# Reading a minibinder's interface, swap by swap

The binder covers a mostly helical surface, bordered by loops and a little strand, on a transcriptional repressor from Phycisphaerae. Every structure and outcome here is a computer prediction; no binding has been measured.

Target, possibly one domain of the protein: MTGAVTLECVREIFARHHLRCTKQREAIYNALRASEGHPTAEALFRQVKPSMDSLSLATVYNTLEVLCRAGLVQKMPTTNGCCRYDADVREHLHVRMTGTDEIQDVPDELGQRLLQHQPAEVLQSIERALGVKIEGVNIQLIARPRTSDSKPQNGTH

Starting minibinder, 91 residues: LTLELRFTPRSDGLLRVEIRFLGDEPETEDYTGRQLDDPDQYHLVPESGDQNTNTLTLRDQGRTYYVELRNVENGDSMSLEIPASNVRFDN

Co-folded model of the target and the binder:
Amino acid sequence: MTGAVTLECVREIFARHHLRCTKQREAIYNALRASEGHPTAEALFRQVKPSMDSLSLATVYNTLEVLCRAGLVQKMPTTNGCCRYDADVREHLHVRMTGTDEIQDVPDELGQRLLQHQPAEVLQSIERALGVKIEGVNIQLIARPRTSDSKPQNGTH
Amino acid sequence: LTLELRFTPRSDGLLRVEIRFLGDEPETEDYTGRQLDDPDQYHLVPESGDQNTNTLTLRDQGRTYYVELRNVENGDSMSLEIPASNVRFDN
Repeated sequence: MTGAVTLECVREIFARHHLRCTKQREAIYNALRASEGHPTAEALFRQVKPSMDSLSLATVYNTLEVLCRAGLVQKMPTTNGCCRYDADVREHLHVRMTGTDEIQDVPDELGQRLLQHQPAEVLQSIERALGVKIEGVNIQLIARPRTSDSKPQNGTH
Repeated sequence: LTLELRFTPRSDGLLRVEIRFLGDEPETEDYTGRQLDDPDQYHLVPESGDQNTNTLTLRDQGRTYYVELRNVENGDSMSLEIPASNVRFDN
């Protein structure tokens, strides 16, 4: 642990979450942690299969379900019915880009400000209106690239 | 995700079971299958060579099937409901 590693050992992570550390679970989880994006199961499969000759896609899906149940991975739905996966399960916000379904992280400080400004009185009014107890709030931002086409060029000429 | 399943009898009394994963990019995996004592269950051996085998549970619910793929060796599983039209039994 001291000085050698920026990533926590998978065995220790799995032990805390009551998971046996199998070769397949470790390989899939590490590929997901190393991913710079939020891959689909098929993308993870293509990343891991070269180092695990006989890996099946069924195994990737089965493993992701277990990791999600253990709280090590979160599943993020997209508009086309496919899910993307994130090993960073800390509460943070995402932006989904229309057209591409790419997912980007909201900077933590901005995301926390948005989460903190949820109006408690409105949530309580919804509970009364529907006869429910709200156990959580999920926010997904949906966006497209901004076109700044109305900004004039600097007229230095 | 949805799945398409196709069962084809083989001359040796086993089944060819094709599972088409209809996720981000369609992918088909082939298995050698054998129906178990429970008629809703099959033992599947991946033709990819993956040493992990699966128990497929396929329960008819009318307009849909309940599908479970369970890794026999470690118990990891996935399950979903798929349209009944997604399951095909060939001669």

Each variant is compared with the reference, the best design so far.

## 1. E27I and D76S

Problem: Binder Glu27 rests on target Leu57, while binder Asp76 forms a salt bridge with target Arg25 and contacts Asn62 and Val66. What happens when both acids go?

Solution: The variant ranks lower, with no reliable binding pose. Serine cannot form the salt bridge, a plausible cost, though either swap could be responsible.

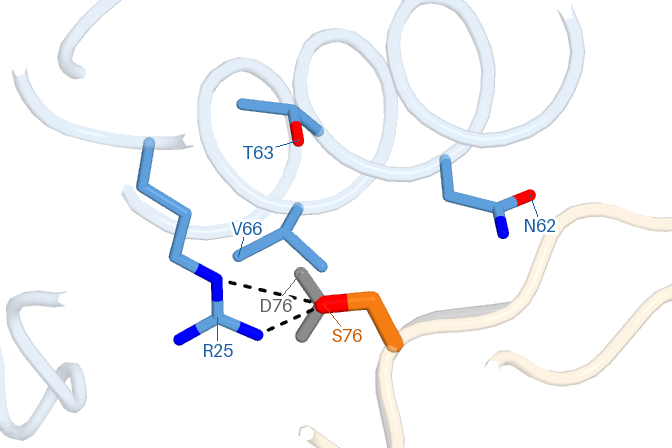
D76S near target Arg25, Asn62 and Val66, with the old side chain gray, the new orange and target residues blue. These views use one predicted model apiece and draw its polar contacts as dashes; some don't hold up in repeat predictions, and the text doesn't count them.

## 2. D24A and E27M

Problem: Binder Asp24, in a loop, touches target Thr40, and binder Glu27, on a strand, touches Leu57. How do alanine and methionine compare?

Solution: This pair ranks higher and becomes the reference. Ala24 contacts target Thr40 and Cys82, and its backbone hydrogen-bonds to Glu42. Met27 spans target Glu42, Phe45 and Leu57. Added nonpolar contact and less negative charge near Glu42 may both help.

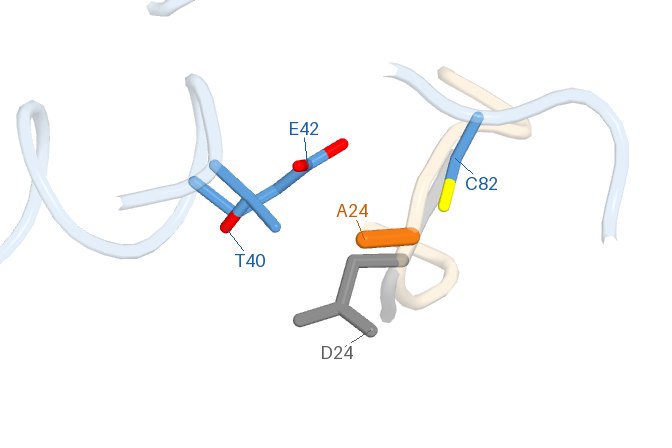
D24A with target Thr40, Glu42 and Cys82.

## 3. F21N

Problem: Binder Phe21 lies against target Leu57, Ala58 and Tyr61. Can asparagine stand in?

Solution: The variant ranks far lower and finds no dependable pose. A small polar amide probably cannot replace the ring on this hydrophobic patch.

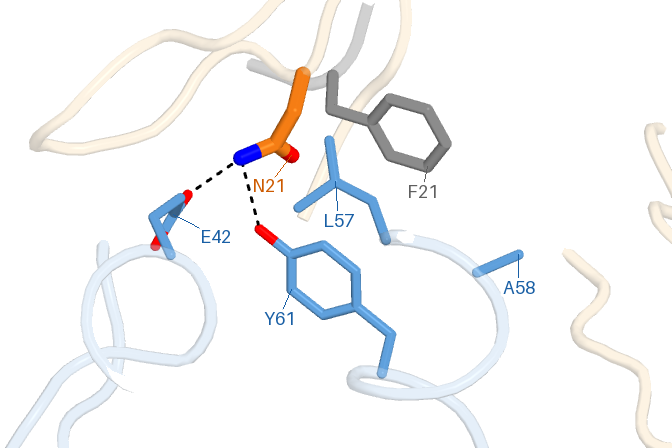
F21N with target Leu57, Ala58 and Tyr61.

## 4. E29D and N71T

Problem: Binder Glu29 contacts target Ser56 and Leu57, hydrogen-bonding to the latter's backbone. Binder Asn71 hydrogen-bonds to target Thr59. What does shortening both do?

Solution: The design ranks far lower, and its placement is uncertain. The shorter side chains may miss their partners, but their effects cannot be separated.

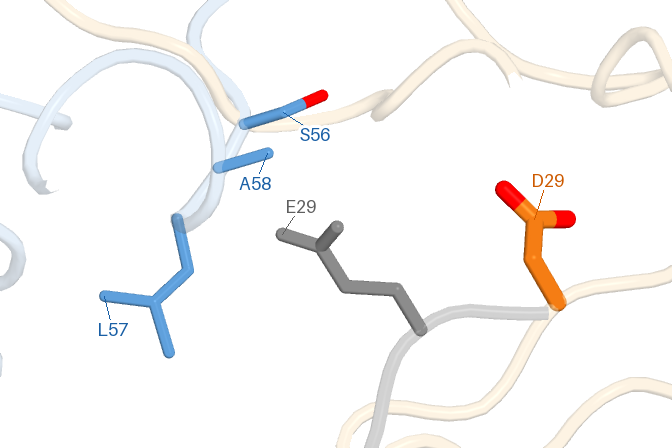
E29D, overlaid on the earlier pose, with target Ser56, Leu57 and Ala58.

## 5. N74D

Problem: The backbone of binder Asn74, in a loop, hydrogen-bonds to target Arg20. What does a negative charge do here?

Solution: It ranks far higher, giving a new reference. Asp74 only grazes target Arg20 and Arg25, so attraction to their positive charges is a likelier reason than close packing. Elsewhere, binder Met27 reaches target Arg46, and binder Asp50 gains hydrogen bonds to Gln24 and Ser54.

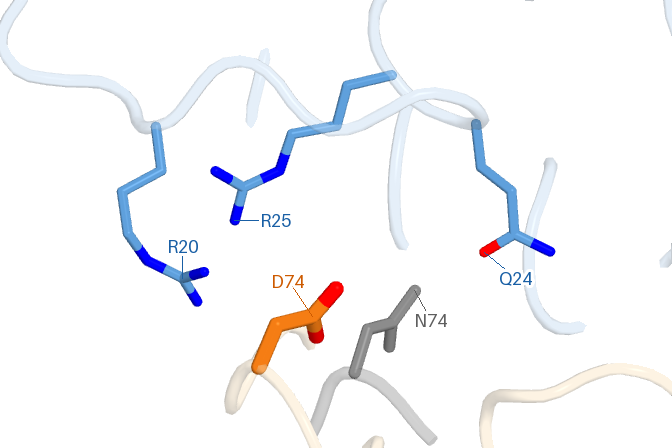
N74D with target Arg20, Gln24 and Arg25.

## 6. D50Y and N52Q

Problem: Binder Asp50 hydrogen-bonds to target Gln24, Ser54, Ser56 and Thr59, and binder Asn52 to Gln24. How do larger side chains fare?

Solution: Together they rank lower. Gln52 bonds to target Thr59, but Tyr50 makes no lasting contact. Losing the compact aspartate's network is a likely cause, though Gln52 may contribute.

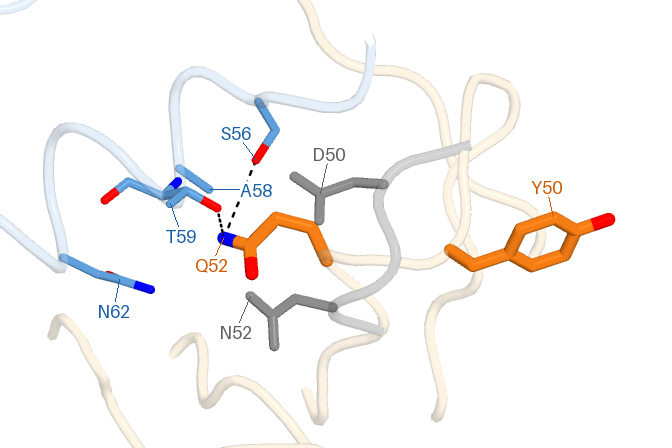
D50Y and N52Q with target Ser56, Ala58, Thr59 and Asn62.

## 7. G49I

Problem: Binder Gly49, in a loop, brushes target Ser54. What follows from giving it a side chain?

Solution: The variant ranks far lower, without a trustworthy pose. Glycine allows backbone shapes that branched isoleucine resists, so the swap may distort the loop carrying binder Asp50.

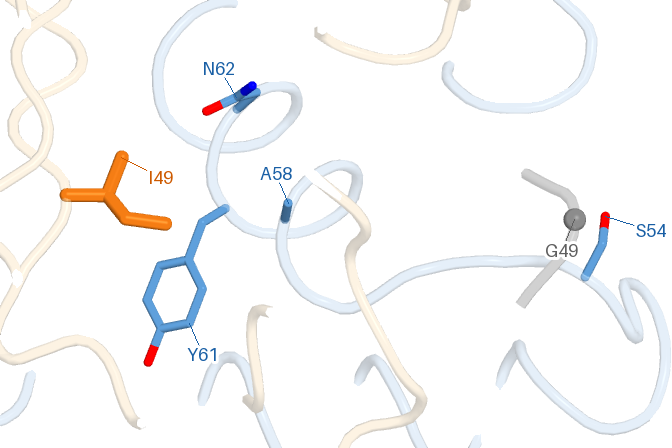
G49I, overlaid on the earlier pose, with target Ser54, Ala58, Tyr61 and Asn62.

## 8. L1M and N52S

Problem: Binder Leu1 leans on target Tyr61, and binder Asn52 bonds to Gln24. What do methionine and serine offer?

Solution: This combination ranks far lower, and the binder shifts. Met1 still meets target Tyr61, but Ser52 merely skims Gln24 and its surroundings. Binder Glu29 loses contacts with target Leu57 and Ala58. Serine may be too short, although the swaps are confounded.

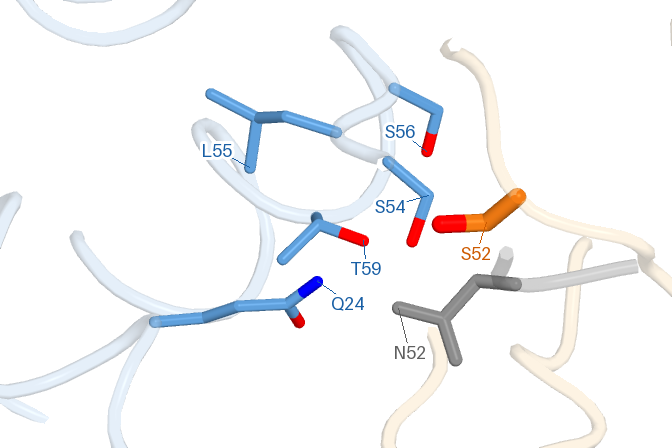
N52S with target Gln24, Ser54, Leu55, Ser56 and Thr59.

## 9. L1M and E73D

Problem: Binder Leu1 contacts target Tyr61, while binder Glu73 just reaches Arg20. Do these conservative swaps matter?

Solution: They rank far lower. Met1 keeps target Tyr61 and adds a backbone hydrogen bond to Gly81, while Asp73 has no stable contact. These changes hardly explain the drop. Both variants containing Met1 fall sharply, but neither isolates it.

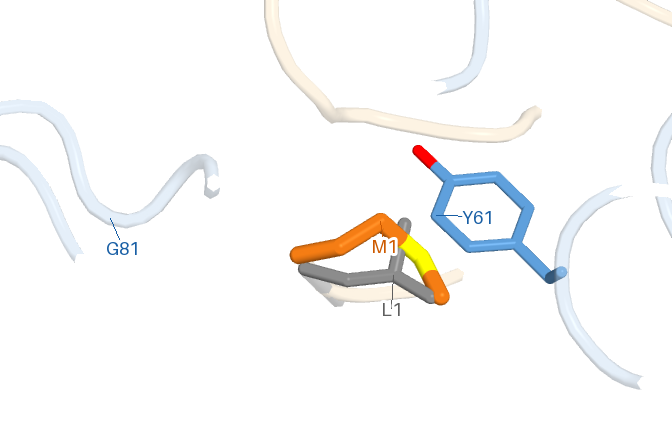
L1M with target Tyr61 and Gly81.

## 10. F21Y and A24K

Problem: Binder Phe21 covers target Leu57, Ala58 and Tyr61, and binder Ala24 meets Thr40, Glu42 and Cys82. What do an added hydroxyl and a positive charge bring?

Solution: The result ranks far lower. Tyr21 retains the ring's contacts, whereas Lys24 loses alanine's and sits near target Arg84. Repulsion there is a reasonable suspect, without clearing the tyrosine.

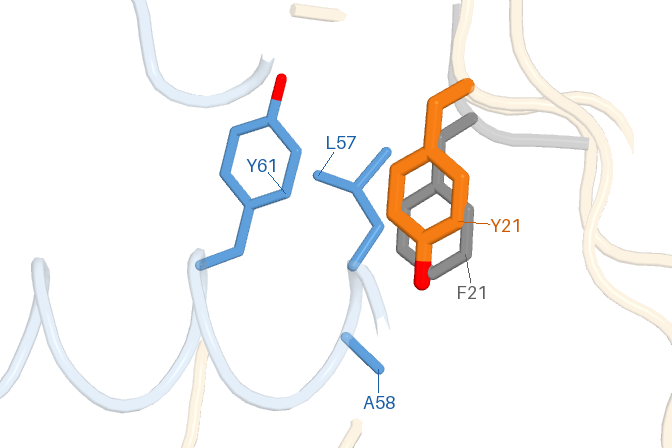
F21Y with target Leu57, Ala58 and Tyr61.

## 11. N54L and R70E

Problem: On the binder's strands, Asn54 grazes target Asn62 and Arg70 has no consistent partner. How do leucine and glutamate compare?

Solution: The variant ranks higher and takes over as the reference. Leu54 only brushes target Ala58, and Glu70 target Asn62. Binder Ser48 and Asp50 settle against target Ser54, Asp50 also against Leu55, while some hydrogen bonds disappear. The benefit may be indirect and cannot be assigned to either swap.

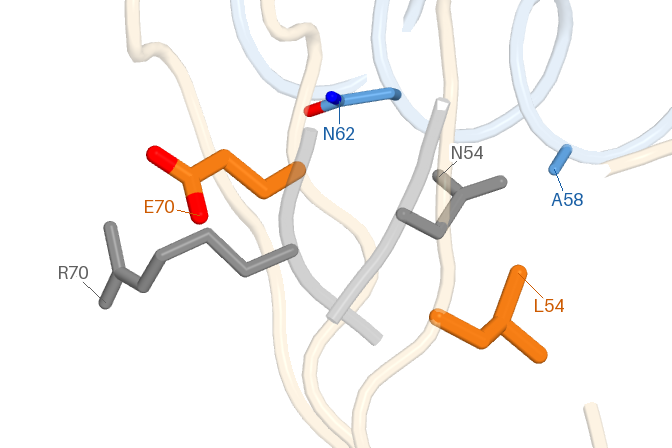
N54L and R70E with target Ala58 and Asn62.

## 12. P46H

Problem: Binder Pro46, on a strand, has no regular contact with the target. What does histidine change?

Solution: It ranks far lower. His46 reaches target Ser56, but binder Asp50 stops resting against target Ser54 and Leu55. Proline's rigidity may help position the following loop.

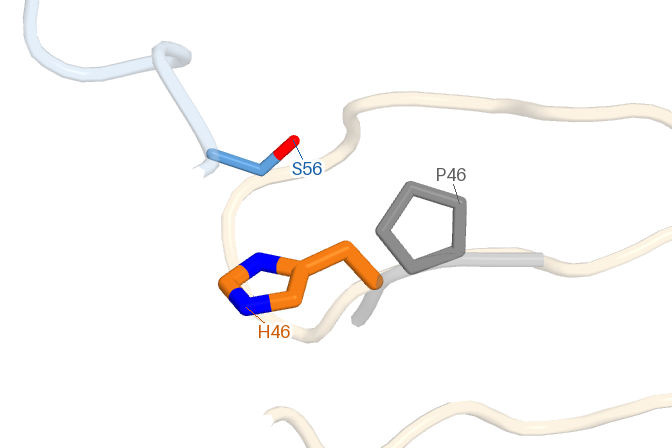
P46H with target Ser56.

## 13. G49I

Problem: Binder Gly49 still lightly touches target Ser54. How does isoleucine fare in the updated reference?

Solution: Again it ranks lower. Ile49 skims target Asp53 and Ser54. Binder Ser48 loses target Ser54, and binder Asp50 trades its bond to Gln24 for bonds to Lys49, consistent with a disturbed loop.

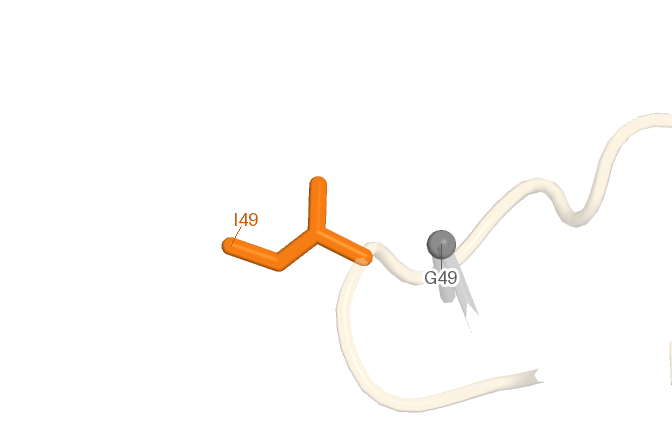
G49I on the binder.

## 14. Q51E

Problem: Binder Gln51, in the same loop, grazes target Gln24. Does charging it make a difference?

Solution: The variant ranks about level, and the reference stays. Glu51 holds no persistent contact, and nearby gains and losses may cancel. This side chain seems to contribute little.

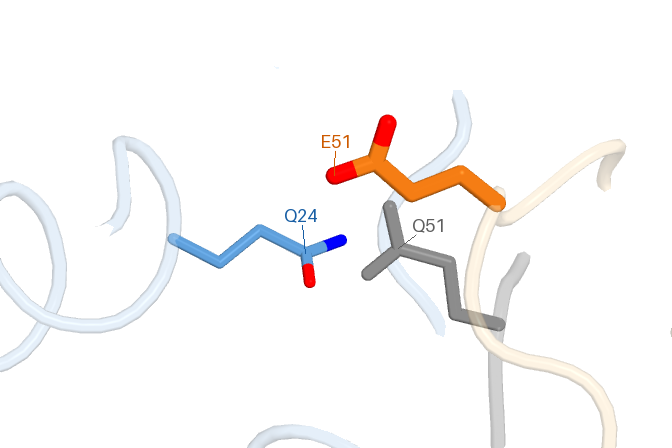
Q51E with target Gln24.

## 15. L14R and G49I

Problem: Binder Leu14 makes no sustained target contact, and binder Gly49 brushes target Ser54. What happens when both change?

Solution: The pair ranks far lower. Arg14 finds no steady partner, and Ile49 only skims target Ser54. Binder Ser48 and Asp50 again lose their bonds to target Ser54 and Gln24, respectively. The loop is probably disturbed once more, and Arg14 may add its own cost.

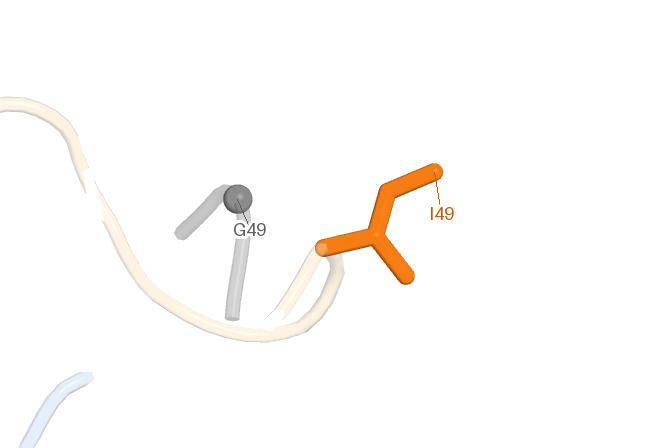
G49I on the binder.

## What this target wants

The best design is variant 11, carrying D24A, E27M, N54L, R70E and N74D. It ranks far higher than the start, with a confidently predicted interface.

Final sequence: LTLELRFTPRSDGLLRVEIRFLGAEPMTEDYTGRQLDDPDQYHLVPESGDQNTLTLTLRDQGRTYYVELENVEDGDSMSLEIPASNVRFDN

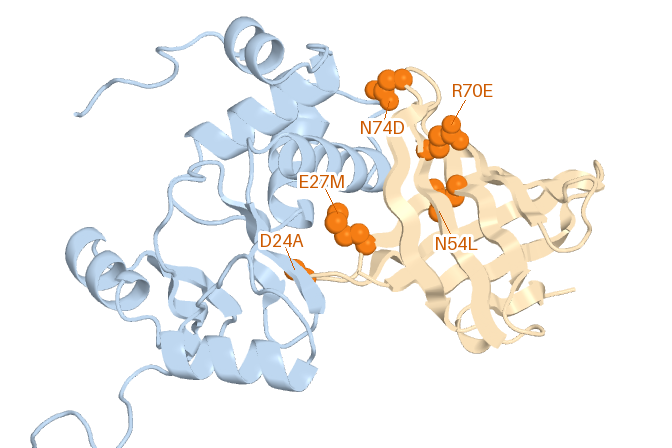
The final complex, with the target pale blue, the binder pale orange and changed side chains as orange spheres.

The predictions favor nonpolar cover for target Phe45, Leu57, Ala58 and Tyr61, supplied by binder Phe21 and Met27, with Leu1, Leu69 and Met78 alongside. Small, neutral binder Ala24 suits the spot by target Thr40 and Cys82.

They also favor acids facing the target's arginines: binder Asp74 and Asp76 form salt bridges with Arg25, and binder Glu25 with Arg46. Binder Glu29 bonds to the backbone of target Leu57, while binder Ser48, Asp50 and Asn52 weave hydrogen bonds across target Gln24, Ser54, Ser56, Thr59 and Asn62.

In the binder, the predictions argue against asparagine at 21, isoleucine for Gly49 and histidine for Pro46; the last two positions seem to matter through backbone shape. Less certainly, since the evidence comes from paired swaps, they discourage lysine at 24, methionine at 1, removing the acid at 76, and resizing Glu29, Asp50 or Asn52.